# A minibinder against a GIY-YIG homing endonuclease

An isoleucine sits on a helix of the target, a nonpolar side chain among acidic neighbours. The protein is a GIY-YIG homing endonuclease from Nostocales, possibly a single domain of it, and the binder is a helical miniprotein of 88 residues.

Target sequence: MNPKKEFNLSYLFRADDNYRIGNSVGFELDSEEAIAAEIQNPWVHVLNKESIQTSRYISFSTAIVIKGGGGSQKFTKKNKIFKVSWEALQQLETDGKIRIYTPEDVAEIISQSSKKKIRKKANDVKAAMEKNGEILIEGQIPGKVIVWAK

Starting binder: SEMSEEDREADRRFHETIPRLQAEVEAMIVQVEAALAAGAGSEEEQARNRRLLRLLRALRRQLGRVDSDNDRELRRLERLVEKFAAEL

Co-folded model of the target and the binder:
Amino acid sequence: MNPKKEFNLSYLFRADDNYRIGNSVGFELDSEEAIAAEIQNPWVHVLNKESIQTSRYISFSTAIVIKGGGGSQKFTKKNKIFKVSWEALQQLETDGKIRIYTPEDVAEIISQSSKKKIRKKANDVKAAMEKNGEILIEGQIPGKVIVWAK
Amino acid sequence: SEMSEEDREADRRFHETIPRLQAEVEAMIVQVEAALAAGAGSEEEQARNRRLLRLLRALRRQLGRVDSDNDRELRRLERLVEKFAAEL
């Protein structure tokens, strides 16, 4: 079973006050920027809320506003939220251009760790992602599939 | 409960592979550092070597952090080490 097919999503959203429409987002898979990124593990990305560090991953949210304070809206002062269709993201993943990580995917990665200390984090990381509606993308999303959400 | 045979095989692969990749990356770092210290090559070659050194150091860091059960990441790192070895 493919867990990603269980998501009934139309779009993923991201706030970025510096985004200019037409630009791509994310580091191309295995590019020099991706290799040099300070954050390489998806669960480290989720747990490192002081994200001045470069990361191999980009966070998106499943909604602009999520009950309890999650969602993309809380990360912008200029109300600059863009979106990408779920269908386009799935096609990009099928084409090998990106990898999509759901809360379940990240939790599965953690739970396979040989280190008990790390395995114990799986539920906490999944819950944090679910609270924020967080989906991670690894790879580059071309600007042509990105539009403003508002 | 009991570690599966697949899990034991992945653990053996990890313990055989990581030291080899670490040694290869360290050797490449030493080689590139020596070339830079000697001022070897054109300005363009020296710039390329500085960039390569940065990437090799990032790979060394990642090799030290990869989890033994993360076979996908291990194979990714192995592929990248092979790529950089070919560039030298």

Nothing here is measured: all structures and binding outcomes are computed predictions.

At the start, binder Leu55, Leu80 and Phe84 surround target Ile35. The binder loop between helices 2 and 3 meets target Ser113 and Ser114, while binder Arg76 and Arg79 pair with target Asp30. Every substitution is in the binder, and each mutant is built on and compared with the current lead, the best design so far.

## The binder loop and the start of helix 3

The first mutant changes asparagine 70 to glutamine and aspartate 71 to glutamate. Asn70 only grazes target Ile109, and Asp71 has no lasting contact. On this prediction, the pair would make binding stronger, and it becomes the current lead. Glu71 hydrogen-bonds to the side chain and backbone of target Ser114, Gln70 has no steady partner, and binder Asp11 gains a salt bridge to target Lys115. Glutamate's extra reach may help, though neither substitution is tested alone.

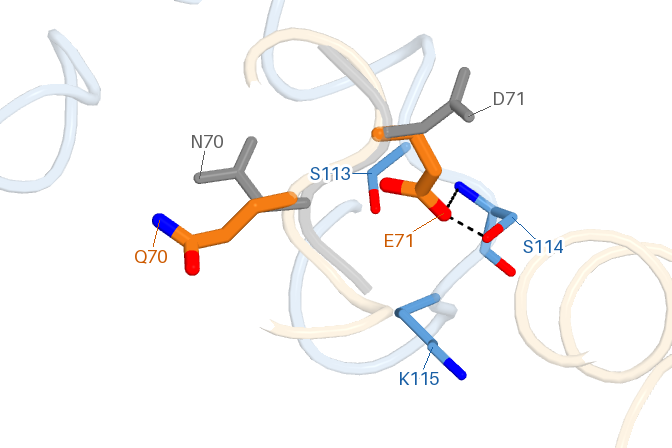
Aspartate 71 to glutamate and asparagine 70 to glutamine, with old side chains gray, new ones orange, and target Ser113, Ser114 and Lys115 blue. These views use one predicted model apiece and draw its polar contacts as dashes; only those that persist from model to model count as bonds in the text.

Next come phenylalanine 14 to histidine and arginine 76 to tyrosine. Phe14, in helix 1, has no stable contact; Arg76 bonds to target Asp30 and Gln40 but lies against target Arg56. Predicted binding with the pair improves, and both are kept. His14 stays unengaged, while Tyr76 rests on target Arg56. Relief of repulsion between the arginines may outweigh the lost salt bridge, although His14 could contribute.

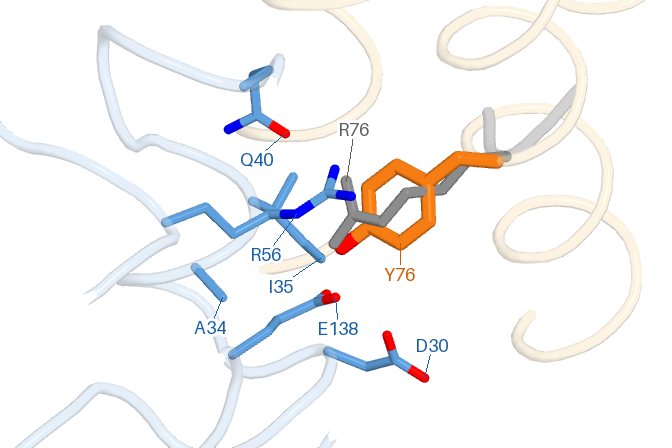
Arginine 76 to tyrosine, with target Asp30, Gln40 and Arg56.

Two loop charges go with arginine 65 to threonine and arginine 72 to alanine. Arg65 brushes target Glu38; Arg72 touches target Pro42 and Ile109 and hydrogen-bonds to target Tyr57 and Tyr101. The thing to know about this pair is that it greatly weakens the modelled interaction, so it is dropped. Ala72 scarcely reaches target Asn41, suggesting that a methyl group cannot replace arginine's packing and hydrogen bonds. Thr65, without a partner, may share the blame.

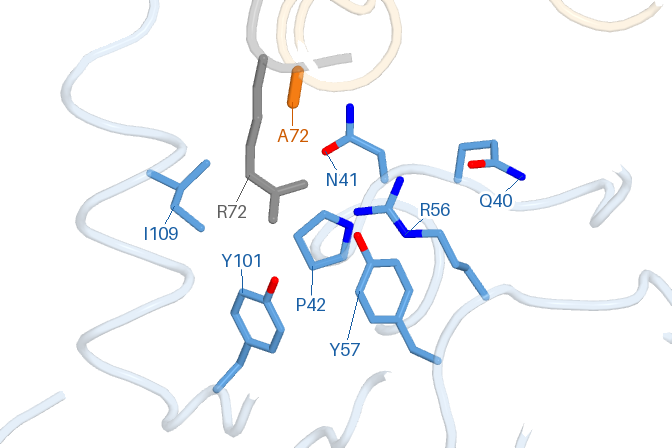
Arginine 72 to alanine, with target Pro42, Tyr57, Tyr101 and Ile109.

## The helices facing target Asp30 and Ile35

Alanine 58 to glycine, in helix 2, is tried with arginine 65 to threonine. Ala58 lies against target Ile35, and Arg65 skims target Glu38. If these are introduced, the computed verdict is severe impairment, and the current lead stands. No reliable bound arrangement emerges. Glycine removes a packing methyl and may loosen the helix, but Thr65 is common to this mutant and the previous one.

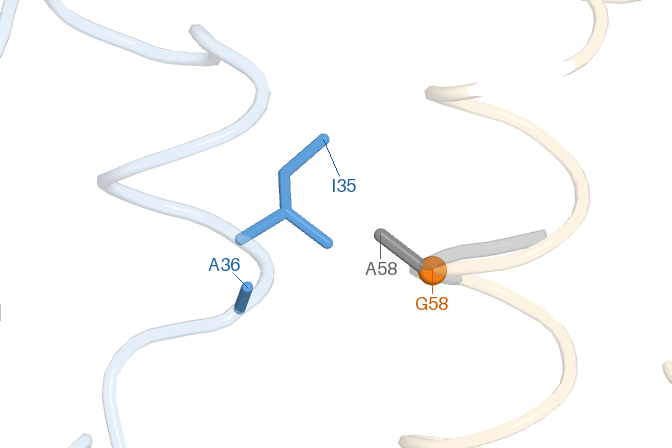
Alanine 58 to glycine, with target Ile35 and Ala36.

Another mutant combines aspartate 7 to glutamate with leucine 80 to tyrosine. Asp7, in helix 1, grazes target Ser114 and Lys115; Leu80, in helix 3, covers target Asp30 and Ile35. For this mutant, modelled binding probably deteriorates sharply, and it is discarded. Glu7 and Tyr80 hydrogen-bond to the backbones of target Lys116 and Leu29, respectively, and Tyr80 also bonds to target Arg56. These gains may not repay fitting a large, polar-tipped ring into leucine's place.

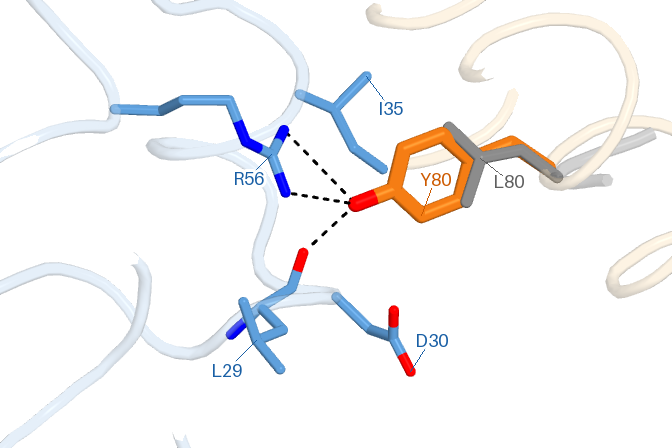
Leucine 80 to tyrosine, with target Leu29, Asp30, Ile35 and Arg56.

Arginine 79 to glutamate reverses a helix 3 charge that pairs with target Asp30 and sits near target Arg99. The predicted verdict is essentially unchanged binding, and Arg79 stays. Glu79 finds no regular partner, so losing an attraction and a repulsion together may roughly cancel.

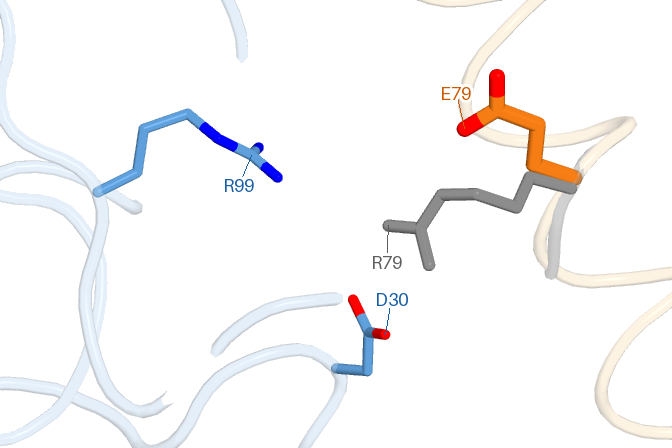
Arginine 79 to glutamate, with target Asp30 and Arg99.

Leucine 55 to tyrosine comes with leucine 80 to lysine. Leu55, in helix 2, contacts target Ser31 and Glu32, and Leu80 contacts target Asp30 and Ile35. On this prediction, the pair would make binding far weaker, and neither is kept. The binder cannot be placed with confidence. Charge beside target Ile35, extra bulk at binder position 55, or both could be responsible.

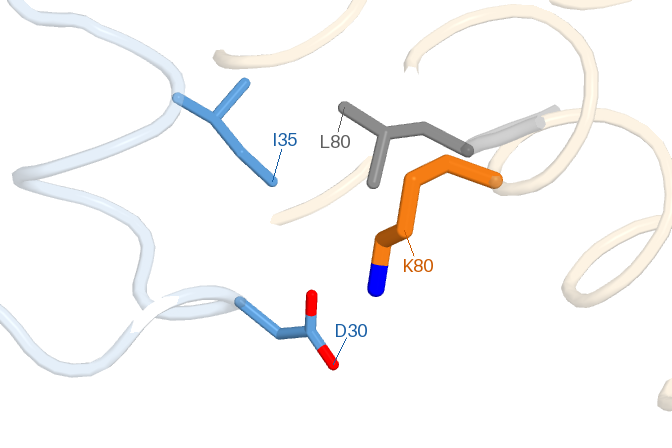
Leucine 80 to lysine, with target Asp30 and Ile35.

## The acidic residues of the binder loop

Aspartate 69 to glutamine replaces a residue lying against target Lys115. Computed binding with this substitution worsens greatly, so Asp69 remains. Gln69 touches target Ser114 instead, and the binder shifts, parting its Ala58 from target Ile35. The short acidic side chain may help set the loop's shape or complement the nearby positive charge.

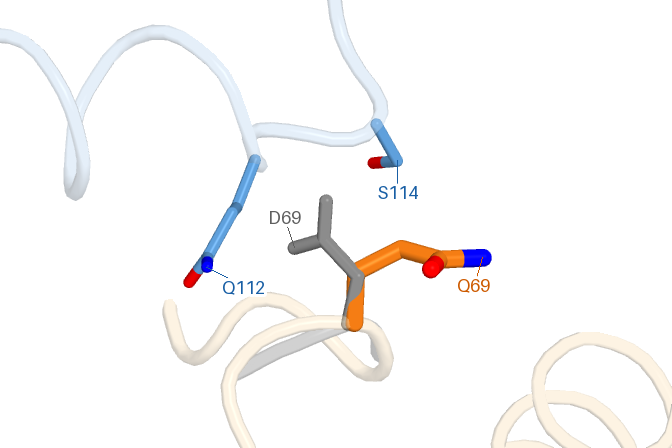
Aspartate 69 to glutamine, with target Gln112 and Ser114.

Glutamate 71 to leucine alters a side chain that rests on target Ser114 in the current lead. The point about this substitution is that it leaves the predicted interaction about the same, and Glu71 is retained. Leu71 meets the same serine, which suggests that charge is dispensable for this contact.

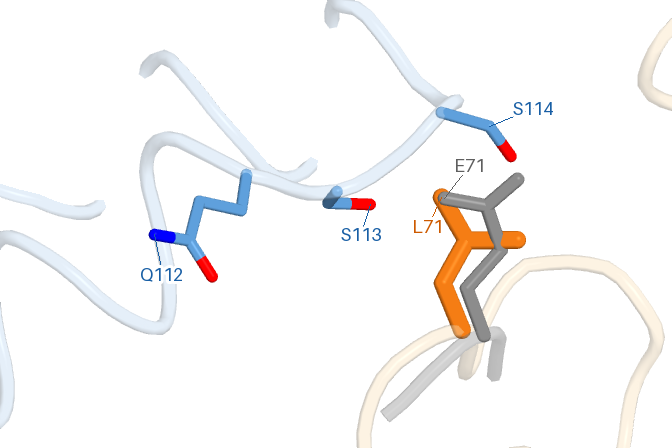
Glutamate 71 to leucine, with target Gln112, Ser113 and Ser114.

Glutamate 73 to aspartate shortens a residue touching target Gln40. If it is introduced, the expected verdict for binding is improvement, and this mutant becomes the current lead. Asp73 forms a salt bridge with target Arg56. Binder Arg65, Glu71 and Arg75 gain hydrogen bonds to target Ala37, Asn41 and Gln112, respectively, while binder Arg72 loses its bond to target Tyr57. The shorter acid seems to reseat the whole loop.

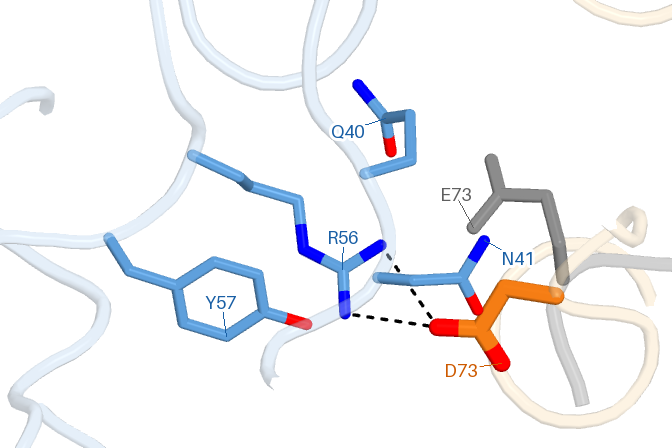
Glutamate 73 to aspartate, with target Gln40, Asn41, Arg56 and Tyr57.

## The binder's amino terminus, helix 1 and helix 2

Aspartate 7 to glutamate now accompanies alanine 58 to arginine. Asp7 pairs with target Arg119, and Ala58 abuts target Ile35. For this mutant, predicted binding probably deteriorates severely, and it is set aside. No dependable complex is found. Arginine may be too large for alanine's space, although Glu7 also appears in an earlier heavy loss.

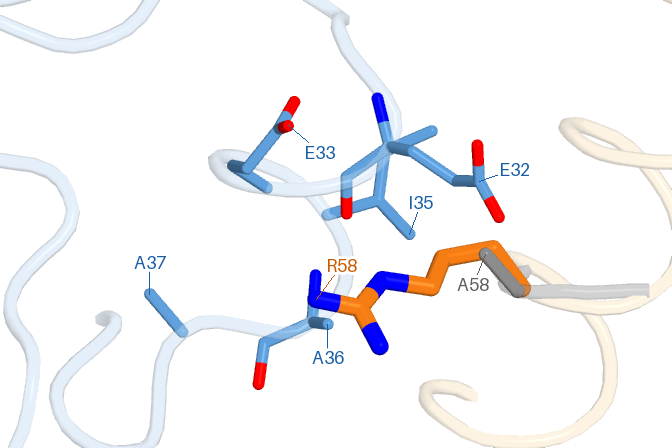
Alanine 58 to arginine, with target Glu32, Ile35 and Ala36.

Methionine 3 to glutamate changes a residue near the amino terminus with no lasting target contact. The computed verdict is reduced binding, so Met3 stays. Glu3 gains a salt bridge to target Lys116, but binder Asp73 loses target Arg56, and binder Glu71 loses hydrogen bonds to target Asn41 and Ser113. The new peripheral attraction may draw the loop out of position.

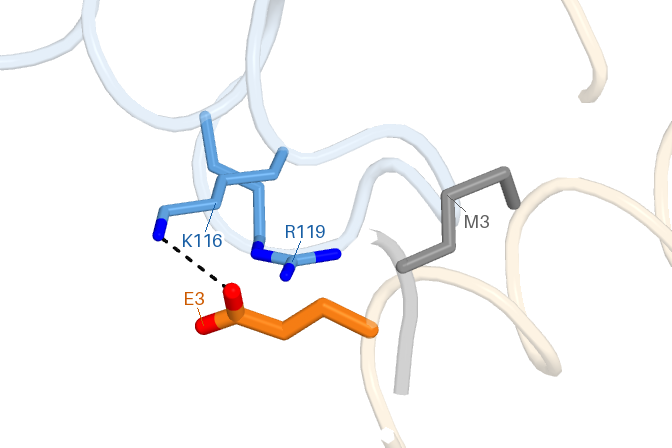
Methionine 3 to glutamate, with target Lys116 and Arg119.

Leucine 55 to lysine puts a charge where leucine touches target Ser31, Glu32 and Ile35. On this prediction, it would make binding weaker, and it is not kept. Lys55 still lies against target Glu32 and Ile35 but forms no salt bridge, and the same loop bonds are lost as with Glu3. An unpaired charge may be costly beside this nonpolar patch.

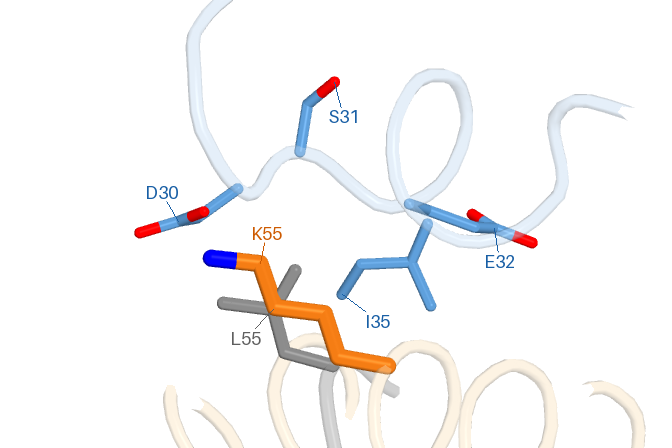
Leucine 55 to lysine, with target Ser31, Glu32 and Ile35.

Leucine 59 to phenylalanine is paired with aspartate 69 to methionine. Leu59, in helix 2, touches target Ile35, while Asp69 now has no steady partner. Modelled binding with the pair worsens greatly, and both are dropped. The binder's placement becomes uncertain. The ring may crowd target Ile35, and the earlier glutamine result suggests that losing Asp69 could itself be enough.

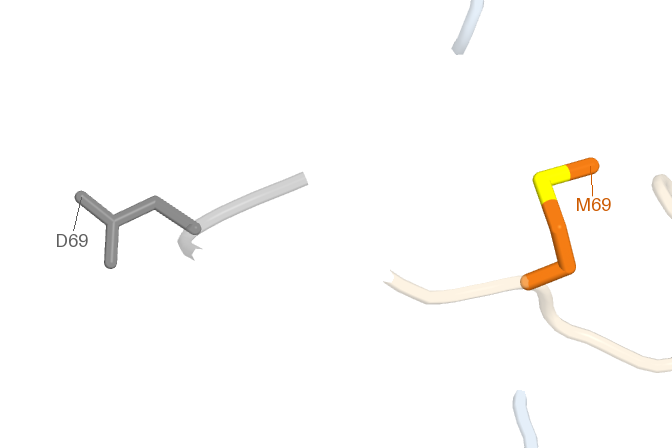
Aspartate 69 to methionine, with no target residue close enough to draw.

Glutamate 33 to arginine reverses a charge on binder helix 1 that has no stable target contact. What matters about this substitution is that it weakens the computed interaction, so the current lead stands. Arg33 is equally unengaged, yet binder Asp73 and Arg75 lose their bonds to target Arg56 and Gln112. The contacts do not explain this distant effect.

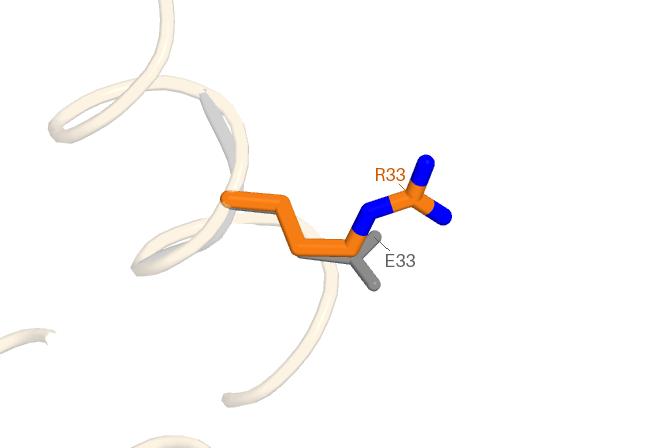
Glutamate 33 to arginine, with no target residue near enough to show.

## Around target Ile35, Arg56 and the serine loop

Glutamine 70 to asparagine and tyrosine 76 to arginine restore two starting residues. Gln70 now contacts target Val44, and Tyr76 leans on target Arg56. If both are introduced, the predicted verdict is heavy impairment, and neither is adopted. No convincing complex results. Renewed repulsion from target Arg56 is plausible, as is lost reach at binder position 70.

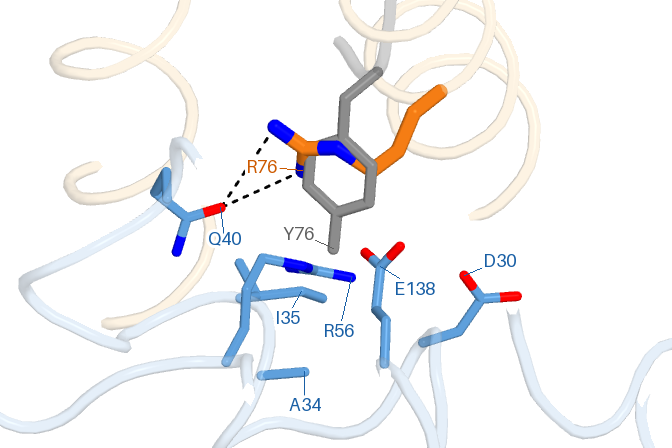
Tyrosine 76 to arginine, with target Asp30, Gln40 and Arg56.

Alanine 58 to phenylalanine and leucine 80 to phenylalanine enlarge two residues touching target Ile35, the latter also touching target Asp30. For this mutant, computed binding probably deteriorates steeply, and it is discarded. The binder has no trustworthy position on the target. Both rings are nonpolar, so size or shape is the likely problem, at either site or both.

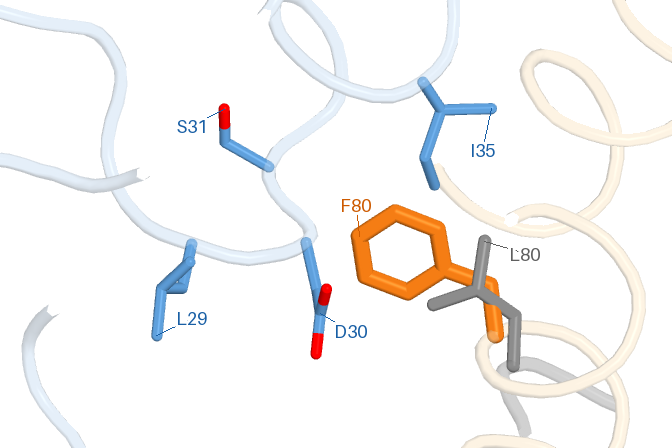
Leucine 80 to phenylalanine, with target Leu29, Asp30 and Ile35.

Leucine 55 to glutamine comes with arginine 65 to lysine. Leu55 contacts target Ser31, Glu32 and Ile35; Arg65 hydrogen-bonds to the backbone of target Ala36 and Ala37. The modelled verdict is roughly unchanged binding, and the current lead stays. Gln55 keeps target Ile35 and hydrogen-bonds to the backbone of target Asp30. This may offset Lys65 having no partner and binder Asp73 losing its salt bridge.

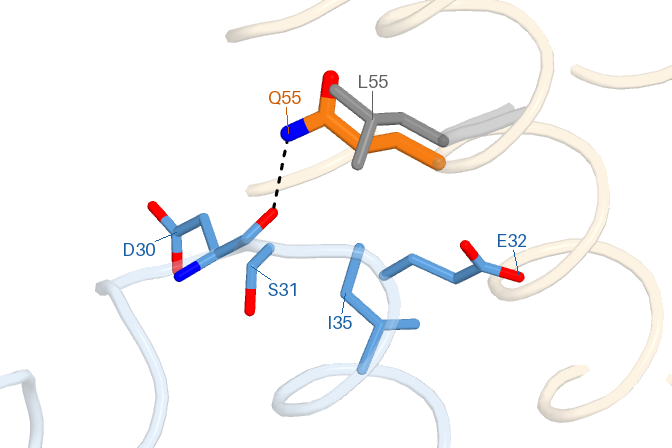
Leucine 55 to glutamine, with target Asp30, Glu32 and Ile35.

Leucine 59 to lysine is combined with glutamate 71 to histidine. Leu59 sits against target Ile35, while Glu71 hydrogen-bonds to target Ser113, Ser114 and, through its own backbone, Asn41. On this prediction, the pair would make binding much weaker, and it is dropped. No bound structure is reliable. A buried lysine charge or disrupted serine contacts could each account for the loss.

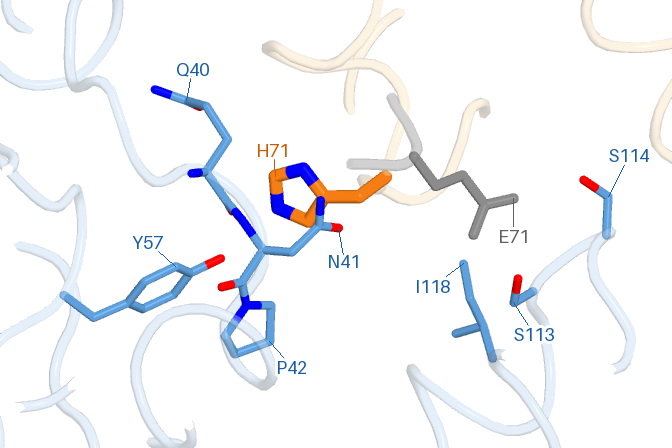
Glutamate 71 to histidine, with target Asn41, Ser113 and Ser114.

## The whole interface

The best design carries phenylalanine 14 to histidine, asparagine 70 to glutamine, aspartate 71 to glutamate, glutamate 73 to aspartate and arginine 76 to tyrosine. It is predicted to bind far better than the start, with a confidently modelled interface.

Final binder: SEMSEEDREADRRHHETIPRLQAEVEAMIVQVEAALAAGAGSEEEQARNRRLLRLLRALRRQLGRVDSDQERDLRYLERLVEKFAAEL

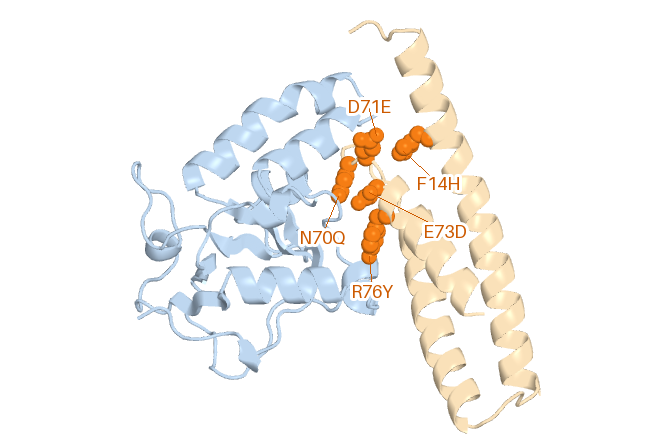
The final complex, target pale blue and binder pale orange, with side chains that differ from the start as orange spheres.

The predictions favor a snug, mostly nonpolar cradle for target Ile35, built from binder Leu55, Ala58, Leu59, Leu80 and Phe84, with Gln62 bonding to the isoleucine's backbone. Every mutant placing a ring or positive charge at binder position 58, 59 or 80 fares far worse, though each carries a second substitution. Position 55 accepts neutral glutamine, at least alongside Lys65, better than it accepts lysine.

Facing target Arg56, they favor a short acid at binder position 73 and, on paired evidence, tyrosine over arginine at 76. Binder position 71 meets target Ser114, where glutamate and leucine serve about equally in the one direct comparison. Binder Asp69 is worth preserving despite having no steady contact in the final complex, and Arg72 may be too.

Added polar bonds do not guarantee stronger predicted binding. The favored binder keeps compact packing around target Ile35, an acid and a neutral ring beside target Arg56, and an undisturbed loop against target Ser113 and Ser114.